# Side-chain choices in a minibinder for a REJ domain-containing protein

The target, a REJ domain-containing protein: MSLLLLLSGTSTPVFAGSEDVVVENAWSRASIGVNRPGAAYMTVRNTGEDTVTLTGLTTPLAMMPEIHETKTNAEGVSSMAPAGEITIEPGQSVALKPGGLHAMLMKLQNPMIEGETFPLTLTFSDGGEVTVEVPILGIAARGPES

The starting minibinder, 72 residues with three helices: QDIFDRLRMRWDSMGRSGLRALRRYYRRQLRGVERRLREVERSGNAEERNELREMRKIIREVIREIERRLSQ

Here is the predicted structure of the unmutated complex.
Amino acid sequence: MSLLLLLSGTSTPVFAGSEDVVVENAWSRASIGVNRPGAAYMTVRNTGEDTVTLTGLTTPLAMMPEIHETKTNAEGVSSMAPAGEITIEPGQSVALKPGGLHAMLMKLQNPMIEGETFPLTLTFSDGGEVTVEVPILGIAARGPES
Amino acid sequence: QDIFDRLRMRWDSMGRSGLRALRRYYRRQLRGVERRLREVERSGNAEERNELREMRKIIREVIREIERRLSQ
Repeated sequence: MSLLLLLSGTSTPVFAGSEDVVVENAWSRASIGVNRPGAAYMTVRNTGEDTVTLTGLTTPLAMMPEIHETKTNAEGVSSMAPAGEITIEPGQSVALKPGGLHAMLMKLQNPMIEGETFPLTLTFSDGGEVTVEVPILGIAARGPES
Repeated sequence: QDIFDRLRMRWDSMGRSGLRALRRYYRRQLRGVERRLREVERSGNAEERNELREMRKIIREVIREIERRLSQ
């Protein structure tokens, strides 16, 4: 009896591209209570050969994490809006930094306390995820100490 | 309505030692904000200064409420 199983492809999802994403220099500011959104920053680097698209964020710390962009016009007036999805070409990086793109942590579940950390998961269009432990710095921090 | 309710801060499980620790924490945060304000007094943009002043105001209110509760 020959058990020749033709393994017809049940396609197992393969995370192409996002497995080569590296998150660097993650940090965040402490909050005052939970009434105001938190903010987190990082560099997202695509070390692979495929274009990747960052589609969202999740964290147990906030119910509505989103990527937002702050733009300042020629008159010095700043505005903020959801950035939507972010495409990162092979070998390229995207910086989330004060005054630009940032991870806005809306509807905080717990206050962000300096000296603690929290997990933040980046989700990608290929179905993959990258999770980073984000340190919480002081309320007035502008970056990791040098 | 007290500042803890306005900020949706969870404090009701803290004893007096927890409140003193929270006061120490916010005093440290206040010093950081005040230091940054001095750094941007002349060279920072008005938006950053306004945000720092708002933070300073809120932290002072939190510290004052903690002190009020410790005095009860």

The site consists mostly of target loops, including residues 30–36, 112–114 and 138–142, with nearby strands supplying R29 and S78. All structures and binding outcomes here come from computation, not measurement. Each candidate is compared with the parent sequence, the best design up to that point, and its edits are carried forward only where stated.

## Contacts around target I32 and V34

Binder I59, in helix 3, rests against target I32 and I139. Is predicted binding weaker or stronger with I59F?

Result: Much weaker. No reliable bound arrangement emerges, perhaps because a rigid ring is too bulky here.

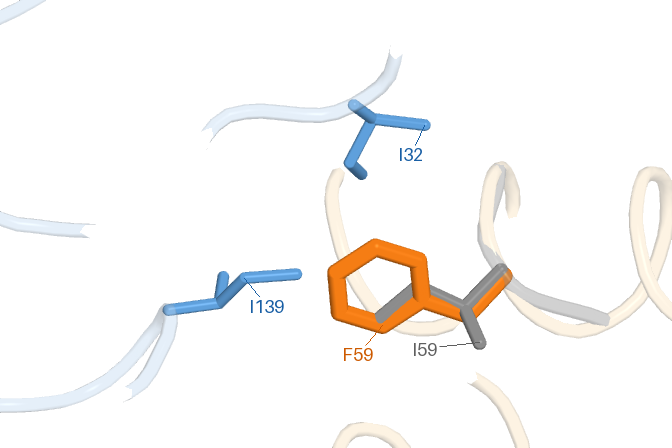
I59F laid onto the parent's pose near target I32 and I139, with the old side chain gray, the new one orange and target residues blue. These views use one predicted model apiece and draw its polar contacts as dashes; some don't hold up in repeat predictions, and the text doesn't count them.

Binder Y26, in helix 2, lies against target I32. With Y26A, would the binder be expected to hold on more firmly?

Result: No, far less firmly. The binder cannot be placed with confidence. Alanine is probably too small to cover the hydrophobic target I32.

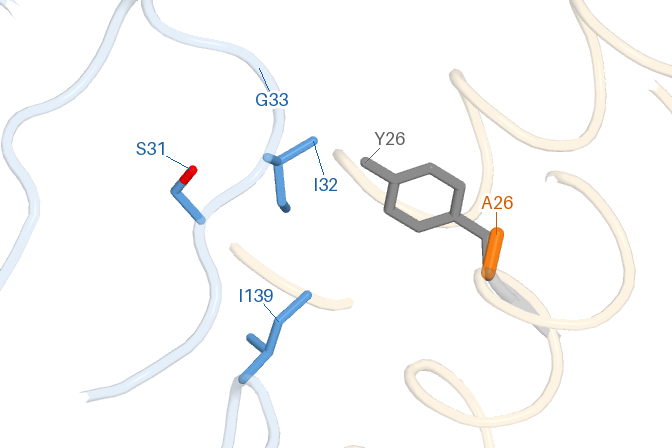
Y26A laid onto the parent's pose, with target S31, I32, G33 and I139.

Binder R8, in the loop after helix 1, touches target V34. Does R8G enhance predicted binding?

Result: Yes, and this candidate becomes the parent sequence. G8 forms a backbone-to-backbone hydrogen bond with target V34. Binder D5 gains a backbone hydrogen bond to target N35, and binder L7 meets target R36. Glycine's flexibility may let the two backbones align.

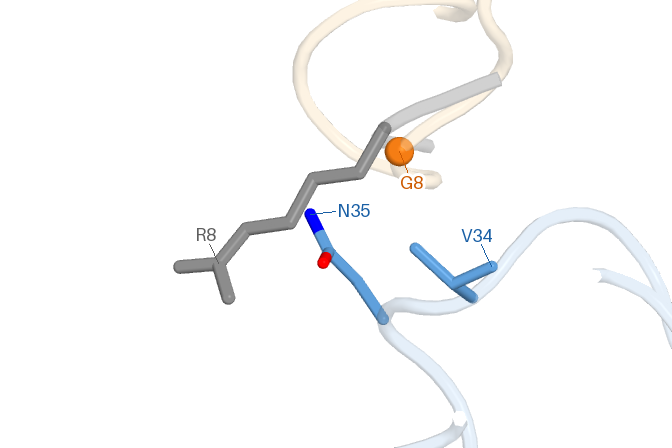
R8G beside target V34 and N35.

In this parent, binder I59 contacts target I139. Is predicted binding diminished by I59W?

Result: Yes, greatly. The complex has no dependable arrangement, again suggesting too little room for an aromatic ring.

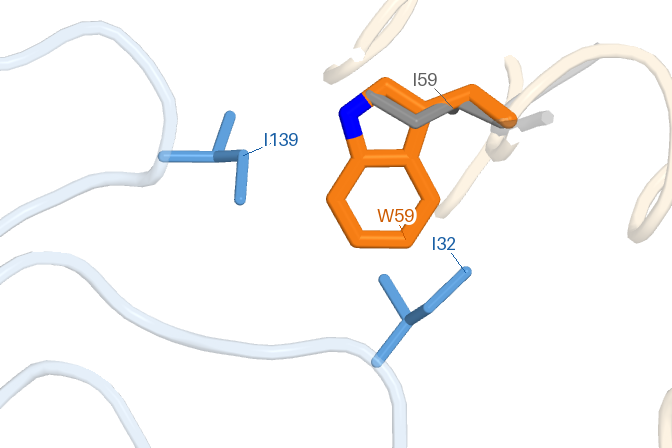
I59W with target I32 and I139.

## The helical face and the binder loop

Binder Q29, in helix 2, hydrogen-bonds to target E114 and the backbone of target I139, and also packs against the latter residue. Weaker or stronger in the prediction: the binder with Q29L?

Result: Much weaker. Leucine only grazes both residues. Binder R36 gains contact with target A140, but the binder loses its G8 backbone bond and a salt bridge from its E51 to target R29. The likely cause is that leucine's side chain cannot hydrogen-bond.

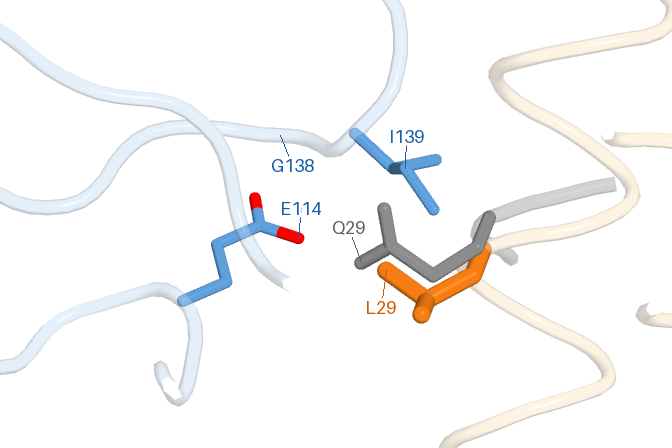
Q29L with target E114, G138 and I139.

I59L changes the branching of the binder side chain resting on target I139. Would the modelled hold be firmer?

Result: No, about as firm as before. L59 touches target I32 and I139, while binder G8 loses its backbone bond. A similarly sized aliphatic residue seems to fit where rings do not.

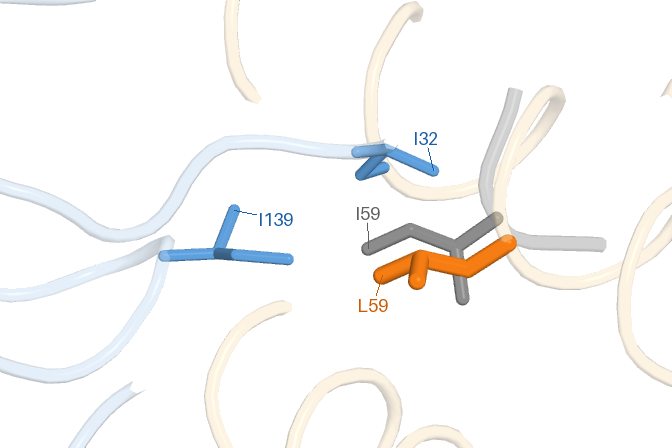
I59L with target I32 and I139.

Binder G8 pairs with the backbone of target V34. Is predicted binding enhanced by G8Y?

Result: No, sharply diminished. Tyrosine leans on target V34, but the backbone bond disappears. Binder D5 and L7 lose their bonds to target N35, and L7 leaves target R36. A large side chain here appears to hinder close backbone pairing.

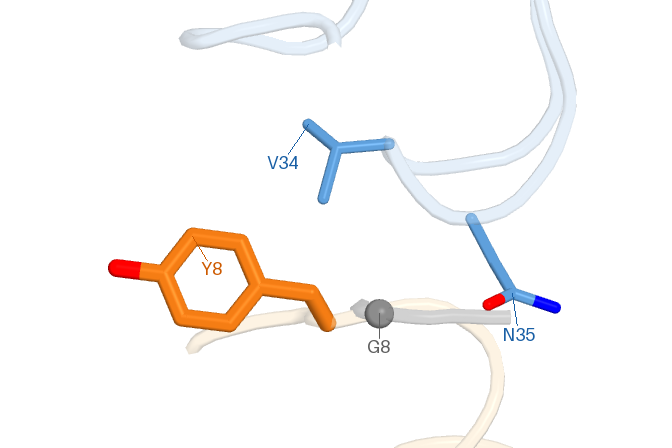
G8Y beside target V34 and N35.

Binder W11, in the loop, has no persistent target contact, while binder E47, in helix 3, touches and hydrogen-bonds to target S78. Is predicted binding diminished by W11V + E47H?

Result: No, it is enhanced, and both edits join the parent sequence. V11 likewise lacks a persistent contact, H47 touches target S78 without the hydrogen bond, and binder E51 loses its salt bridge to target R29. These contacts do not explain the gain.

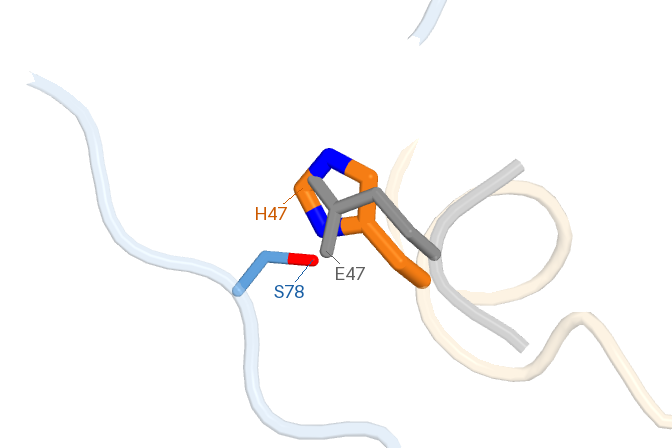
E47H beside target S78.

Q29Y replaces the binder glutamine that links target E114 and I139. Is computed binding weaker or stronger?

Result: Far weaker, with no trustworthy placement of the binder. Tyrosine can hydrogen-bond, but its ring probably cannot reproduce the geometry of glutamine's amide.

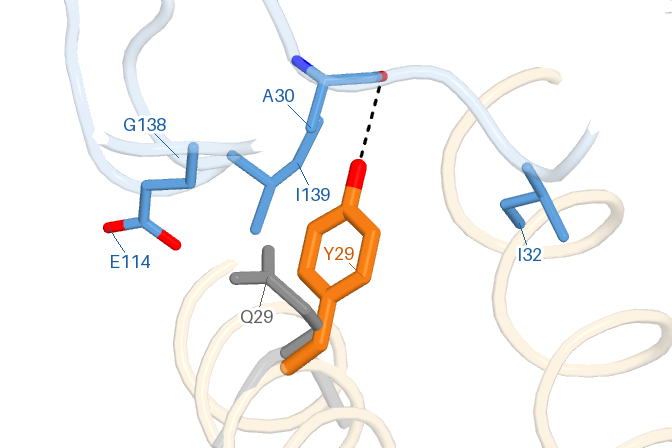
Q29Y with target A30, I32, E114, G138 and I139.

Binder H47 touches target S78, while binder R64, also in helix 3, has no lasting target contact. Would H47E + R64K give a firmer predicted hold?

Result: No, about the same. E47 regains the hydrogen bond to target S78, and K64 makes no lasting contact. This hints that histidine is not essential to the earlier gain, though neither candidate isolates it.

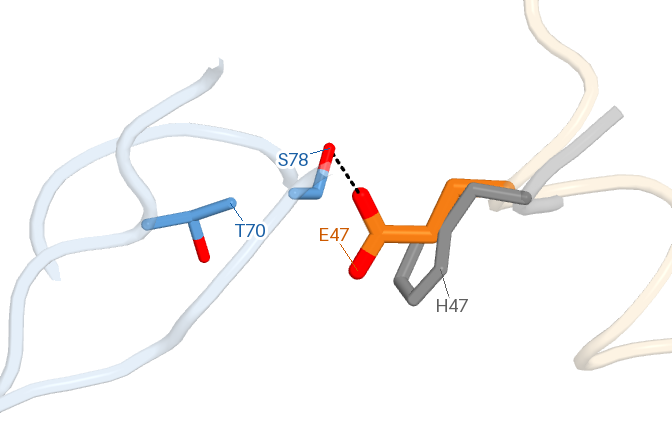
H47E with target T70 and S78.

## Helix 2 and the target loops

Binder Y25 lies against target I113 and E114 and hydrogen-bonds to the latter's backbone. Binder V33 just brushes target I139 and A140. Does Y25K + V33R enhance predicted binding?

Result: No, it is greatly diminished. No reliable complex emerges. Losing the tyrosine contacts, crowding position 33 or adding positive charge could each contribute.

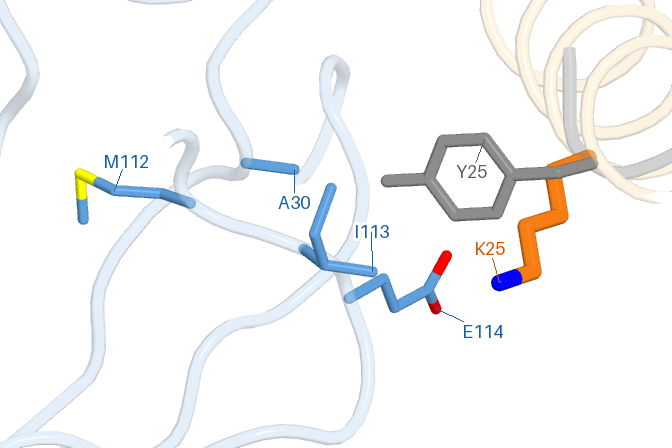
Y25K laid onto the parent's pose, with target A30, M112, I113 and E114.

V33Y enlarges that same binder valine beside target I139 and A140. Is predicted binding diminished?

Result: Yes, greatly. Y33 packs against both residues and hydrogen-bonds to the target I139 backbone. However, binder Y25 loses its contact with target I113 and its bond to target E114, and binder M55 shifts from target I139 to I32. The ring seems to gain local contacts by displacing more valuable ones.

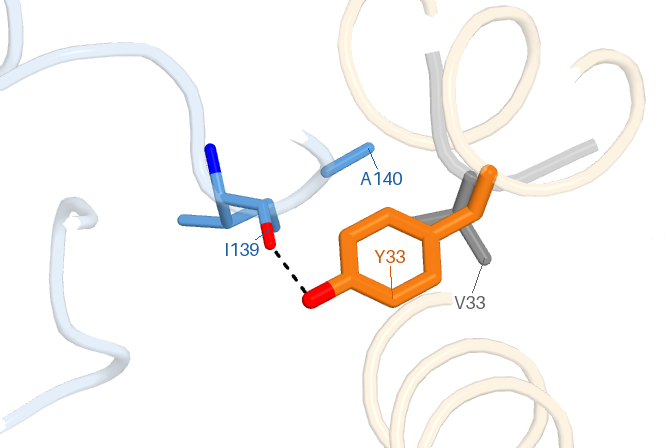
V33Y with target I139 and A140.

Binder Q29 still hydrogen-bonds to target E114 and I139. Weaker or stronger, as modelled: the binder with Q29I?

Result: Much weaker. Isoleucine rests on target I139 but makes neither bond. Binder R36 gains contact with target A140, and binder G8 loses its backbone bond. Hydrophobic packing apparently cannot replace the amide.

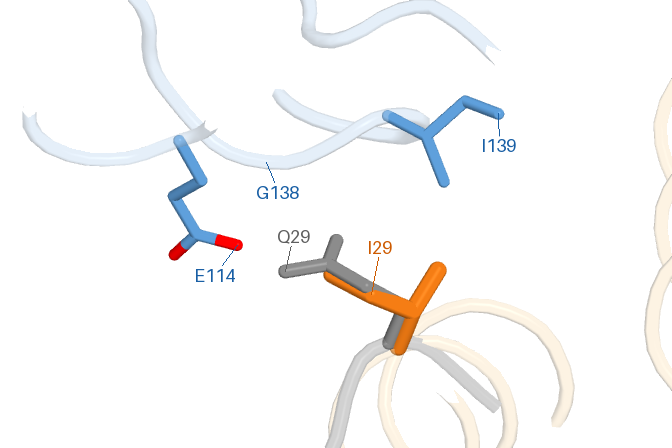
Q29I with target E114, G138 and I139.

Binder Y25 engages target I113 and E114, while binder E54, in helix 3, only skims target R36. With Y25L + E54L, would the predicted grip be firmer?

Result: No, far looser. L25 makes no persistent contact, L54 still only skims target R36, and binder G8 loses its backbone bond. Losing tyrosine is the likelier cause, although the edits are not tested separately.

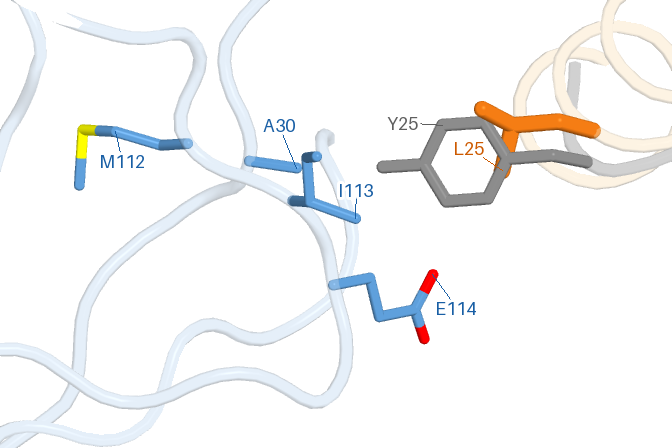
Y25L with target A30, M112, I113 and E114.

Y26F removes the hydroxyl from the binder ring lying against target I32. Is predicted binding enhanced?

Result: No, essentially unaltered. F26 keeps the contact. Together with Y26A, this suggests that the ring matters and the hydroxyl is dispensable.

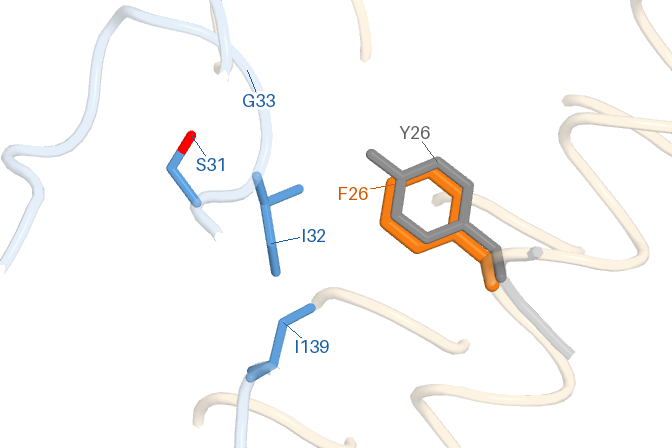
Y26F with target S31, I32, G33 and I139.

## Helix 1 beside target N35

In the current parent, binder D5 makes only glancing contact with target N35. Is predicted binding diminished by D5L?

Result: No, it is about the same. L5 makes a backbone hydrogen bond to target N35, and binder E51 regains its salt bridge to target R29. A backbone bond needs no particular side chain, which may explain the tolerance.

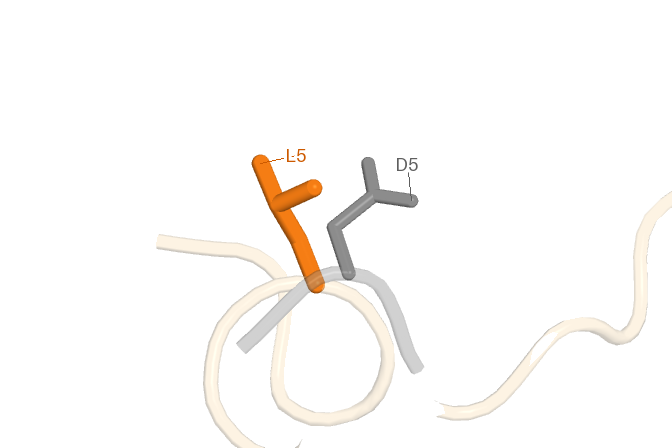
D5L, with no target residue close enough to be drawn.

Binder R6 hydrogen-bonds through its backbone to target N35. Is predicted binding weaker or stronger with R6T?

Result: Neither. T6 keeps the same bond, so the arginine side chain probably contributes little.

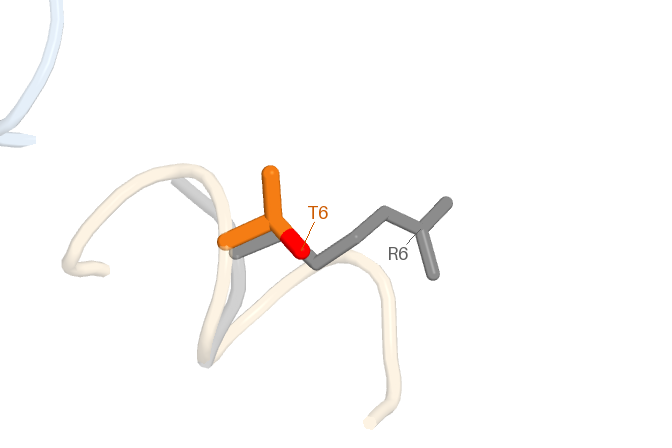
R6T, with no target residue near enough to show.

## Helix 3 beside target R29

Binder E51 has no consistent target contact in the parent sequence. With E51Y, would the binder be expected to hold on more firmly?

Result: Yes, more firmly, and the edit is kept. Y51 packs against target R29 and I139 and hydrogen-bonds to the latter's backbone. Binder E48 moves its salt bridge from target R142 to R29, binder E39 pairs with target R142, and binder H47 shifts from target S78 to G99. Tyrosine plausibly helps by spanning a strand and a loop, though the rearranged charge pairs may contribute.

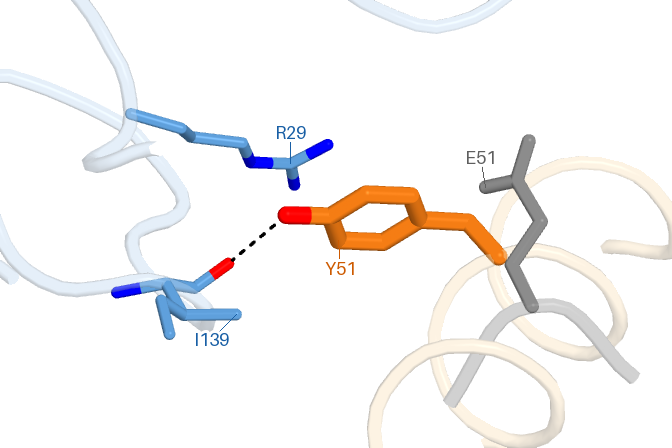
E51Y with target R29 and I139.

## The whole interface

The best design carries R8G + W11V + E47H + E51Y. Its modelled interface is confident, and its predicted binding is far better than that of the starting design.

Its sequence: QDIFDRLGMRVDSMGRSGLRALRRYYRRQLRGVERRLREVERSGNAHERNYLREMRKIIREVIREIERRLSQ

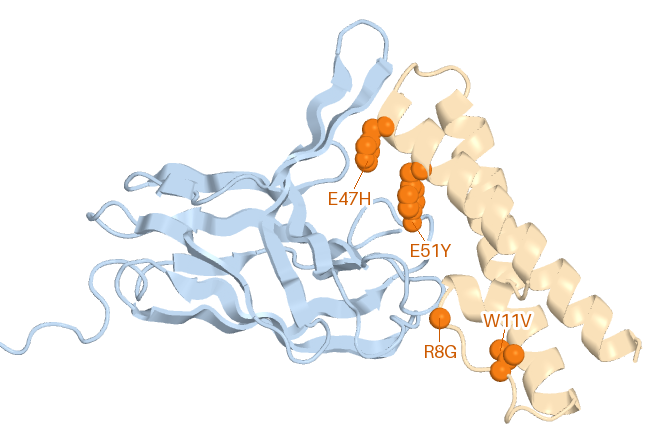
The final complex, with the target pale blue, the binder pale orange and side chains that differ from the start as orange spheres.

The predictions favor a binder that pairs its backbone with target V34 and N35 through positions 5–8, with glycine at 8. They favor covering target I32 and I139 with an aromatic ring at binder position 26 and isoleucine or leucine at 59. Packing combines with hydrogen bonds to the target backbone at binder Q29, Y51 and Y25, though the evidence for Y25 is less direct. In the best model, salt bridges join binder R28 to target E114, and binder glutamates to target R29, R36 and R142.

Binder positions 5 and 6 tolerate the edits tried. The predictions disfavor large side chains at 8, aromatic rings at 33 or 59, alanine at 26, and hydrophobic or aromatic replacements for glutamine at 29.